Client: How does a binder grip a site where greasy leucines lie among charged side chains, along a helix and a neighbouring strand? The target is a hydrogenase maturation protease from Myxococcota, and the binder is a nanobody, numbered sequentially.

The target sequence: MAVRVIALGSPHGGDDALALELGASLGERYGERVELRLAGRPGPGLLDLLETAAPVLLLDVVRSAASPGTVHRVPLAELESRSLAEEQVSSHGFGPGEALELGRVLGRVLPRGTFVGLEGERFELGAEPSPAMRAACVRFAAAASDALEQLEQERASCTNRV

The starting nanobody: QVQLVESVGGLVQPGDSLRLSCAASGPTERILGVAWFRQVPGKEREFVSHIAWNGKTKYADSVEGRFTISRDSAKRTVYLQMNTLAPEDTAAYYCAAQLFGGPVGYRPSYFGSWGQGTLVTVSS

Co-folded model of the target and the binder:
């Protein structure tokens, strides 16, 4: 069973597009080993994409207390609602942590997987990544590839409900 | 719903050029990419060309170097410039859109919105 790669982001939101670009690149590199979903910003609709027996690699660009360019890698089951004040500054909203928390409240069985996130810097419409952020994308891609391959190796067991 | 309308095709001679357009309407910000497919009777729809949301392009081997896909975002229109046309290019041409959130790839089943198709005939 292929790894489902779900990439989140706003296509024209500056650094917020970088996870979408990485997802597309992984789809090209890994072919049929990946079931790719370039999801945009689906809000609660993320739960529909998480309704799968496949292991999930979830990609996003985040704004938190960490420095721009920081790469985060967290088991999907441990991803929590963001407490970032910066999420309140703009009108965007419902992130992956909020979606997973909603899924738990609704009693959904969440898939096994890994979240890999990149701390963004520029989110203005049409902004280009800084040179430092472009360099961070190399580390982002490396972390995502490593997580993907680890998920492939771990899927050998006979059931994903254990 | 995203809607797609192709330009009128045509009857041309071998070696001629023709440009097709595909105008998109509706919630076009949801479009991940636009592709051209073509079909002759008795065969499956064949991938021709694709342009992604980020401007990257892809071509089938049979048309690479002769066809060019491009986009005018202000007009919400995708173009297929077809140069050096040959009789084997005769087909119904369709533009199709795939949306964020759905499957990603170049198979016809991955495209949720389709134009009506337009006939291109290259006479022998």
């Amino acid at each position: 069973m292929a790894v489902r790669v779900i990439a989140l982001g706003s296509p024209h939101g500056g650094d917020d597009a970088l996870a979408l670009e990485l997802g597309a690149s992984l789809g090209e590199r890994y072919g049929e080993r990946v079931e790719l979903r370039l999801a945009g910003r689906p809000g609660p609709g993320l739960l529909d994409l998480l309704e799968t027996a496949a292991p999930v690699l979830l990609l996003d660009v985040v704004r938190s207390a960490a420095s721009p360019g920081t790469v985060h890698r967290v088991p999907l089951a441990e991803l929590e609602s963001r407490s970032l004040a910066e999420e309140q500054v703009s009108s965007h909203g419902f992130g992956p942590g909020e979606a997973l928390e909603l899924g738990r409240v609704l009693g959904r069985v969440l898939p096994r997987g890994t979240f890999v996130g990149l701390e963004g810097e520029r989110f203005e419409l049409g902004a280009e990544p800084s040179p430092a952020m472009r360099a961070a994308c190399v580390r982002f891609a490396a972390a995502a590839s490593d997580a993907l391959e680890q998920l492939e190796q771990e899927r050998a067991s006979c059931t994903n409900r254990v | 719903q995203v809607q797609l309308v192709e330009s009128v095709g045509g009857l041309v001679q071998p070696g001629d050029s023709l440009r097709l357009s595909c105008a998109a309407s509706g919630p076009t910000e949801r479009i991940l990419g636009v592709a051209w497919f073509r079909q002759v009777p008795g065969k499956e729809r064949e991938f021709v060309s694709h342009i992604a949301w980020n401007g990257k392009t892809k071509y089938a081997d049979s048309v690479e170097g002769r066809f060019t896909i491009s986009r005018d975002s202000a007009k919400r229109t995708v173009y297929l410039q077809m140069n050096t046309l040959a009789p084997e290019d005769t087909a119904a041409y369709y533009c199709a859109a795939q949306l964020f959130g759905g499957p990603v790839g170049y198979r016809p089943s991955y495209f949720g919105s389709w134009g009506q198709g337009t006939l291109v005939t290259v006479s022998s």

Consultant: It has to cover the nonpolar surface while leaving charged and backbone groups with partners or water. Nothing here has been made or tested; all structures and outcomes are computed.

At the start, the binder's Trp53 in CDR2 rests on target Pro11, Leu20 and Glu21, and its Leu32 in CDR1 on target Leu38. In CDR3, Phe100 covers target Pro11, Leu20 and Leu38, Val104 meets target Leu36 and Leu38, and Gly101 forms a backbone hydrogen bond with that same Leu38.

Client: Does P103R/V104W damage the interface?

Consultant: Yes, predicted binding suffers greatly. Binder Pro103 only grazes target Leu36 and Arg37, while Val104 sits against the strand's leucines. Both replacements are much larger, but the variant has no reliable pose to show which is at fault.

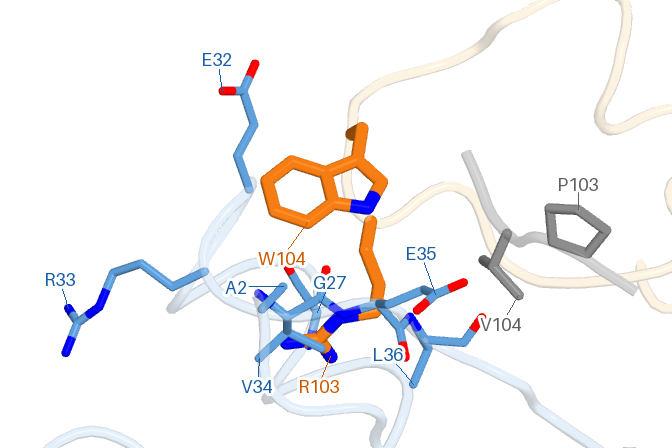
P103R/V104W laid onto the earlier pose near target Glu32, Glu35 and Leu36, with old side chains gray, new ones orange and target residues blue. Only one of the repeated predictions is pictured each time, with dashes for its possible hydrogen bonds; the description keeps to bonds found in a majority of the models.

Client: What affinity change is expected for L32V/W53H?

Consultant: A large predicted decrease, with no dependable placement on the target. Both edits shrink binder side chains that cover nonpolar surface, and histidine is also more polar than tryptophan. Poorer coverage of target Pro11, Leu20 and Leu38 is a plausible cause.

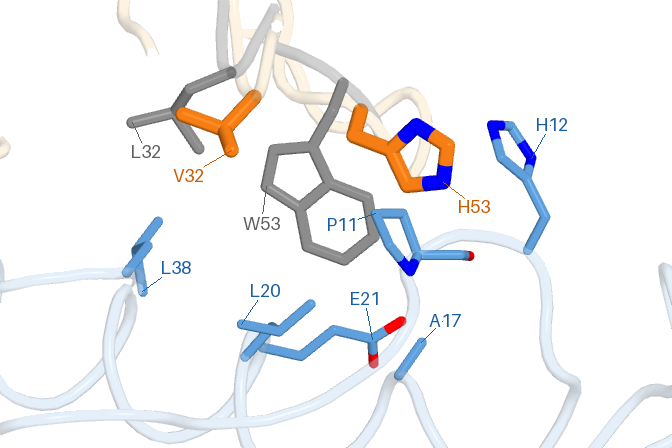
L32V/W53H with target Pro11, Leu20, Glu21 and Leu38.

Client: How does G102D/V104P alter recognition of the target?

Consultant: Predicted recognition worsens sharply, and the pose becomes uncertain. Binder Gly102 skims target Leu36 and Arg37, so aspartate might seem a partner for the arginine. But it restricts a flexible backbone, while proline at 104 removes an amide hydrogen beside the strand. Either could disturb CDR3.

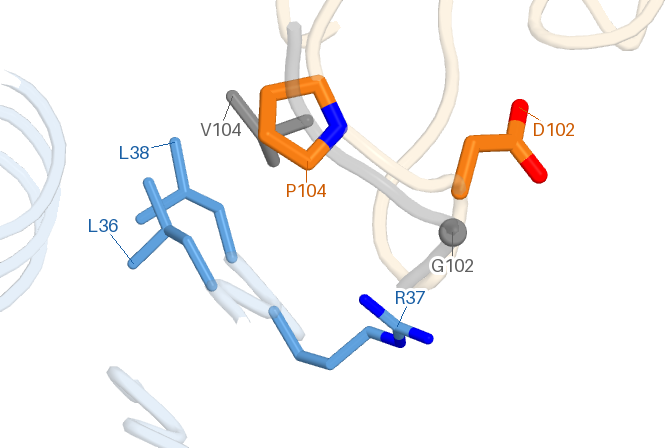
G102D/V104P beside target Leu36, Arg37 and Leu38.

Client: What's the binding outcome of L32K/F100M?

Consultant: A predicted reduction. Both original binder residues touch target Leu38. Lysine brings charge to that greasy spot, and methionine swaps a flat ring for a flexible chain. Without a trustworthy pose, these remain suspicions.

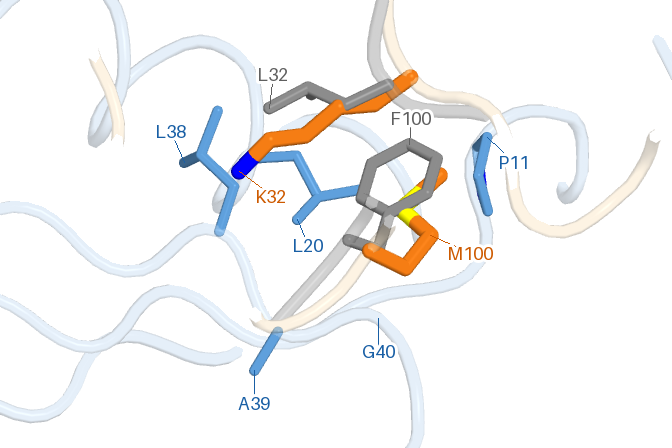
L32K/F100M laid onto the earlier pose by target Pro11, Leu20 and Leu38.

Client: Does V104W alone retain, exceed or fall short of the running best's binding?

Consultant: It is predicted to fall far short, so this edit suffices to upset the starting design. Valine's packing on target Leu36 and Leu38 gives way to no settled arrangement. Perhaps the loop, as it stands, cannot position so large a ring.

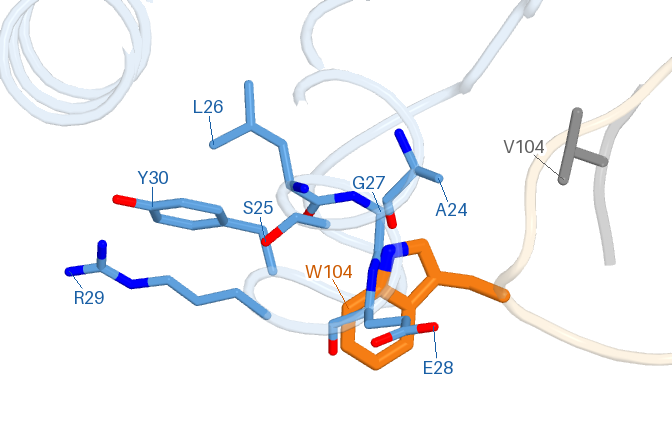
V104W laid onto the earlier pose, with target Ala24, Gly27 and Glu28.

Client: Does G102L/P103S weaken binding?

Consultant: Yes, in the prediction it does, and no clear pose emerges. The binder's glycine and proline hardly touch target Leu36 and Arg37, so lost contacts explain little. Adding bulk at 102 and freeing the backbone at 103 may reshape the loop.

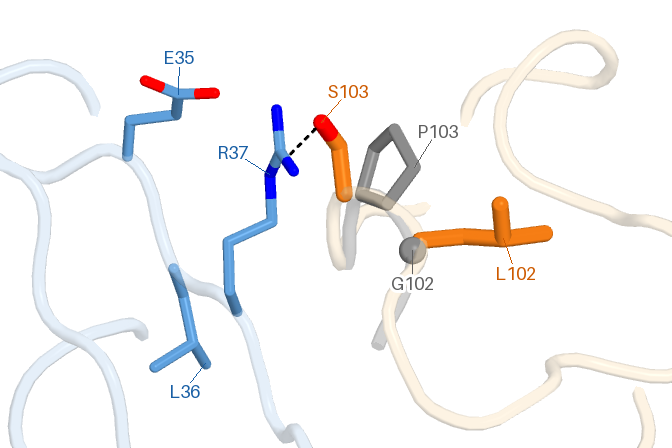
G102L/P103S near target Glu35, Leu36 and Arg37.

Client: Would G101N/V104A harm the interface?

Consultant: Yes, modelled binding suffers badly, leaving the placement unresolved. Binder Gly101 bonds to the backbone of target Leu38, an approach that a side chain could make awkward. Alanine at 104 also offers the strand's leucines less surface. The two effects cannot be separated.

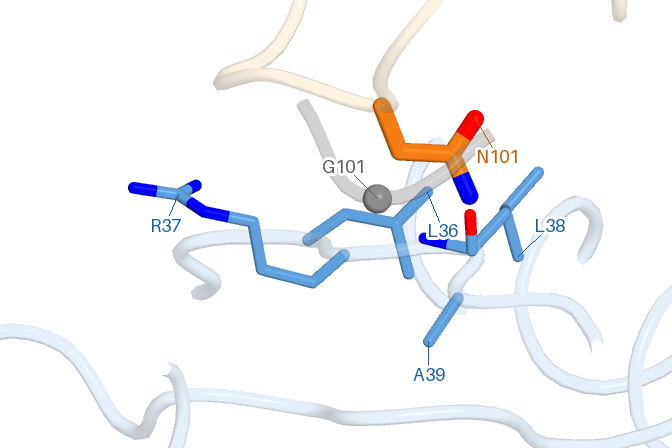
G101N laid onto the earlier pose along target Leu36 to Ala39.

Client: What should I expect for the affinity of G102E/R107F?

Consultant: A computed decrease. Binder Gly102 lies lightly against target Leu36 and Arg37, and binder Arg107 just reaches target Glu32. The edits add a negative charge and remove a positive one near an acidic site, which may be unfavorable, though no credible pose confirms it.

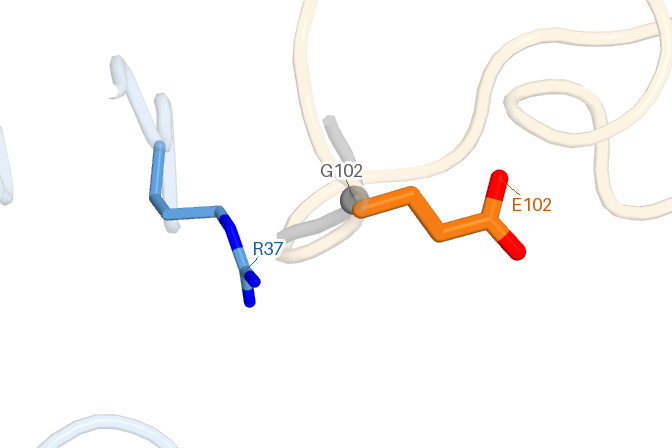
G102E beside target Arg37.

Client: What does V104I do to recognition?

Consultant: It is predicted to become much worse. Isoleucine adds just one carbon to the valine touching target Leu36 and Leu38, yet the binder no longer docks convincingly. The contacts don't explain so large an effect; the starting interface may simply be fragile.

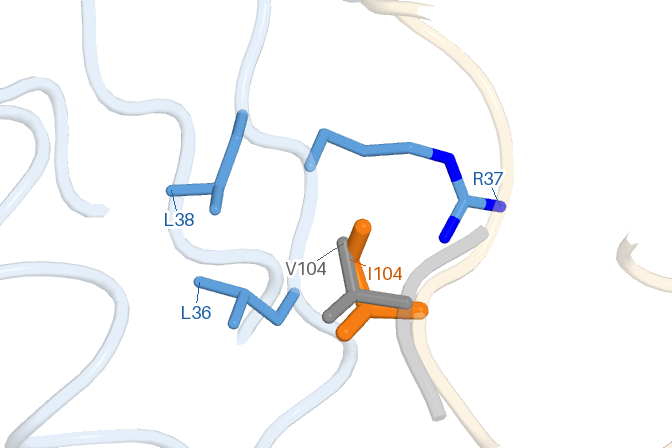
V104I against target Leu36, Arg37 and Leu38.

Client: How does binding turn out with P103R/F111Y?

Consultant: It improves in the prediction, making this the running best. Where proline made glancing contact, binder Arg103 lies against target Glu35 and Arg37. Position 111 has no steady target contact before or after.

Elsewhere, binder Gly101 gains a hydrogen bond from its backbone to target Arg37, Val104 pairs backbones with target Leu36, and Arg107 forms a salt bridge with target Glu32. Binder Phe100 leaves target Leu20 and Leu38. CDR3 seems to settle along the strand, though neither edit can take sole credit.

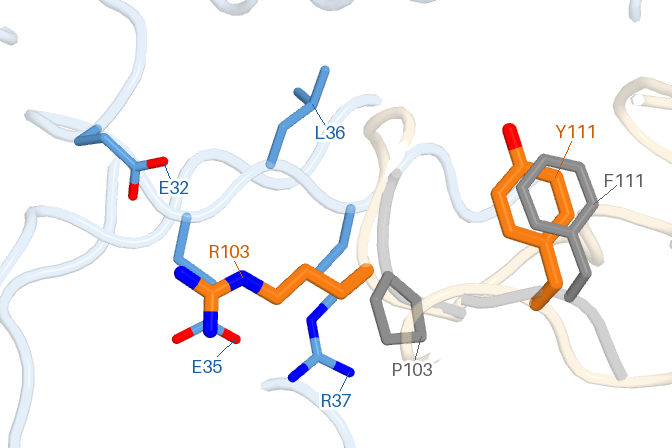
P103R/F111Y with target Glu32, Glu35, Leu36 and Arg37.

Client: Does G102A match, beat or trail that running best?

Consultant: It roughly matches it in predicted binding, and is not carried forward. Binder Ala102 brushes target Leu36, Arg37 and Leu38 just as glycine does. A methyl group appears to fit without adding anything useful.

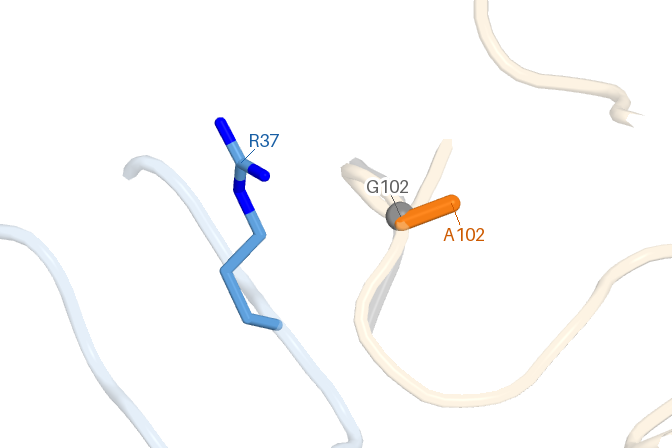
G102A next to target Arg37.

Client: Is binding weakened by G33A/V104W?

Consultant: No, it is predicted to strengthen, and this becomes the running best. Binder Trp104 keeps valine's packing on target Leu36 and Leu38 and the backbone bond to Leu36, while reaching Ala24 on the helix. Binder Trp53 also meets that alanine, and Tyr110 gains a hydrogen bond to target Glu32. Binder position 33 stays out of steady contact.

The same tryptophan hurts the starting design, so context matters. A better anchored CDR3 may now hold the ring in place, or Ala33 may help from within the binder.

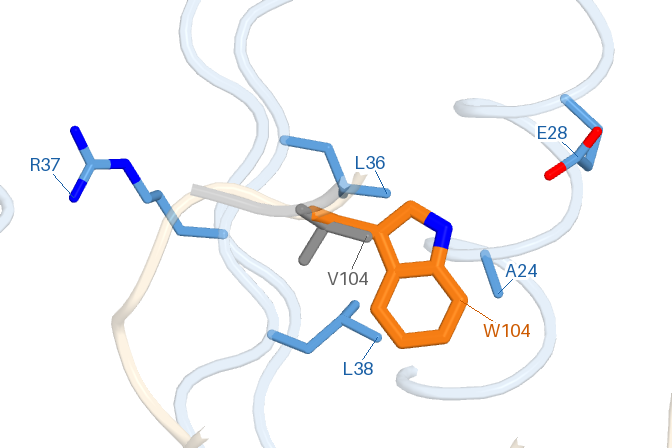
V104W among target Ala24, Glu28, Leu36 and Leu38.

Client: Is F100I/R103Y damaging to the interface?

Consultant: Yes, binding likely suffers. In the running best, binder Phe100 covers target Pro11, Ala39 and Gly40; isoleucine keeps only Pro11. Binder Tyr103 still lies on target Glu35 and Arg37, but cannot make arginine's salt bridge to Glu32.

The binder also loses Tyr110's bond to target Glu32 and Trp53's contact with target Ala24. Its Leu32 and Trp53 make new contacts with target Pro11, apparently too little to compensate.

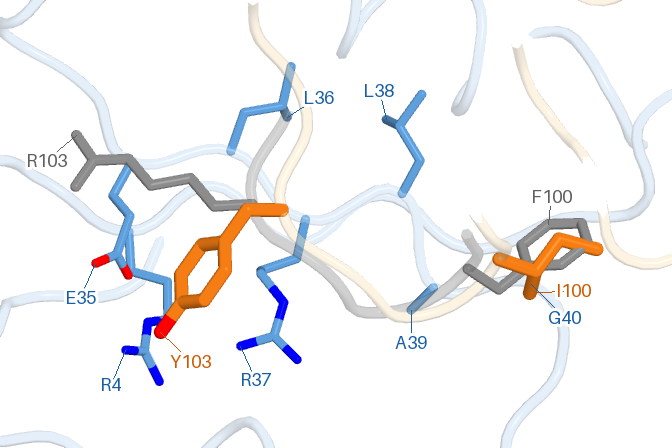
F100I/R103Y with target Glu35, Arg37, Ala39 and Gly40.

Client: Which way is affinity expected to move with G112P?

Consultant: Upward, by prediction, so this is the new running best. Neither glycine nor proline at binder position 112 steadily touches the target, so contacts offer no explanation. Proline may stiffen the base of CDR3 in a useful shape.

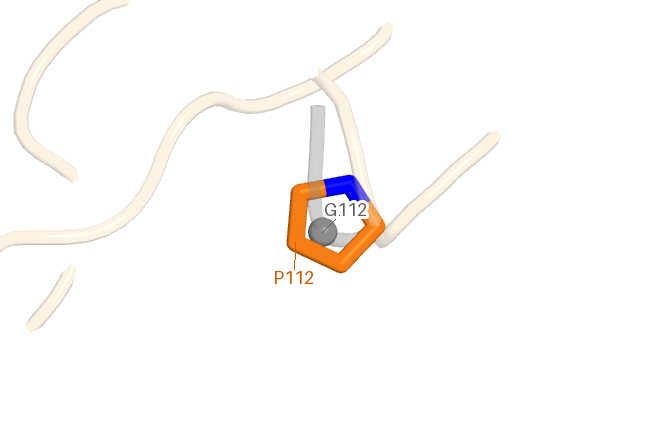
G112P, with no target residue close enough to be drawn.

Client: How is recognition affected by L32N/G101N?

Consultant: Modelled recognition deteriorates greatly. Binder Asn32 scarcely reaches target Leu38, which leucine packs against. Binder Asn101 keeps both hydrogen bonds to target Arg37 and Leu38 and adds contact with Ala39. Meanwhile, binder Phe100 returns to target Leu20 and Leu38, and Trp104 loses target Ala24. A polar group by the leucine patch or a shifted loop could be responsible.

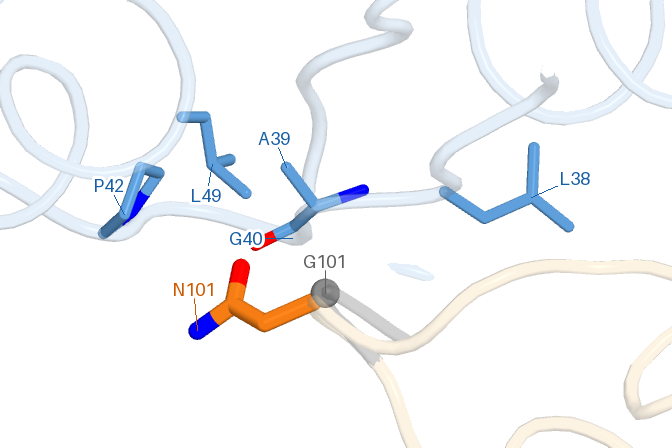
G101N near target Leu38, Ala39 and Gly40.

Client: What's the outcome for binding with R107D?

Consultant: A predicted reduction. Binder Arg107 forms a salt bridge with target Glu32, whereas aspartate makes no lasting contact, and binder Trp104 slips off target Ala24. This lone edit suggests that positive charge suits the position, since an acid removes the attraction and may repel the glutamate.

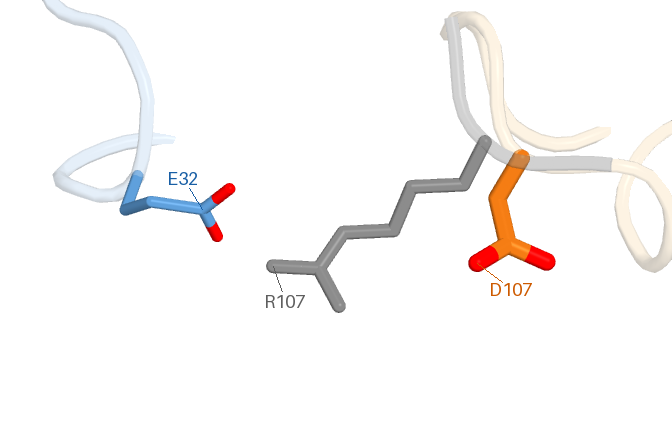
R107D with target Glu32.

Client: Which design is best overall?

Consultant: The one carrying G33A/P103R/V104W/F111Y/G112P, which has a confidently modelled interface and is predicted to bind far better than the start.

Its sequence: QVQLVESVGGLVQPGDSLRLSCAASGPTERILAVAWFRQVPGKEREFVSHIAWNGKTKYADSVEGRFTISRDSAKRTVYLQMNTLAPEDTAAYYCAAQLFGGRWGYRPSYYPSWGQGTLVTVSS

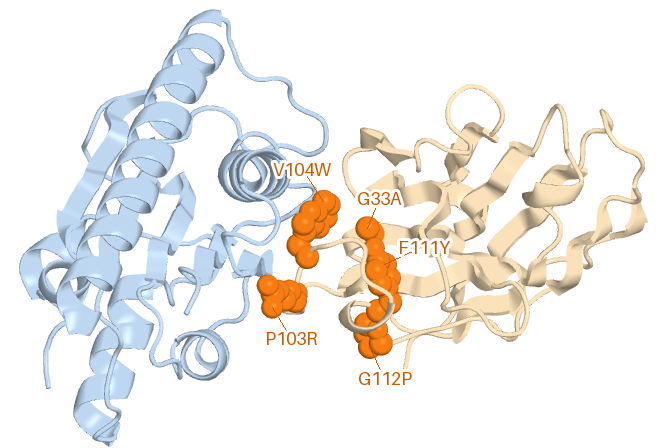
The whole final complex, with the target pale blue, the binder pale orange and side chains that differ from the start as orange spheres.

Client: So what does this target want from a binder?

Consultant: The predictions favor a CDR3 lying along the target's strand, with the backbones of binder Gly101 and Trp104 bonded to target Leu38 and Leu36. Around that, they favor nonpolar cover: binder Leu32 on target Leu38, Phe100 on target Pro11 and Ala39, and tryptophans at 53 and 104 spanning helix and strand. The large ring at 104 is favored only alongside other edits.

The acidic rim suits positive charges and hydrogen bond donors. Binder Arg103, Arg107 and Tyr110 converge on target Glu32, while binder Lys58 and Tyr106 engage target Glu28. Away from the target, proline is favored at binder position 112.

The predictions argue against an acid at binder position 107. Less firmly, since those edits come in pairs, they disfavor polar residues at 32, smaller side chains at 53 and 100, asparagine at 101, and anything larger than alanine at 102.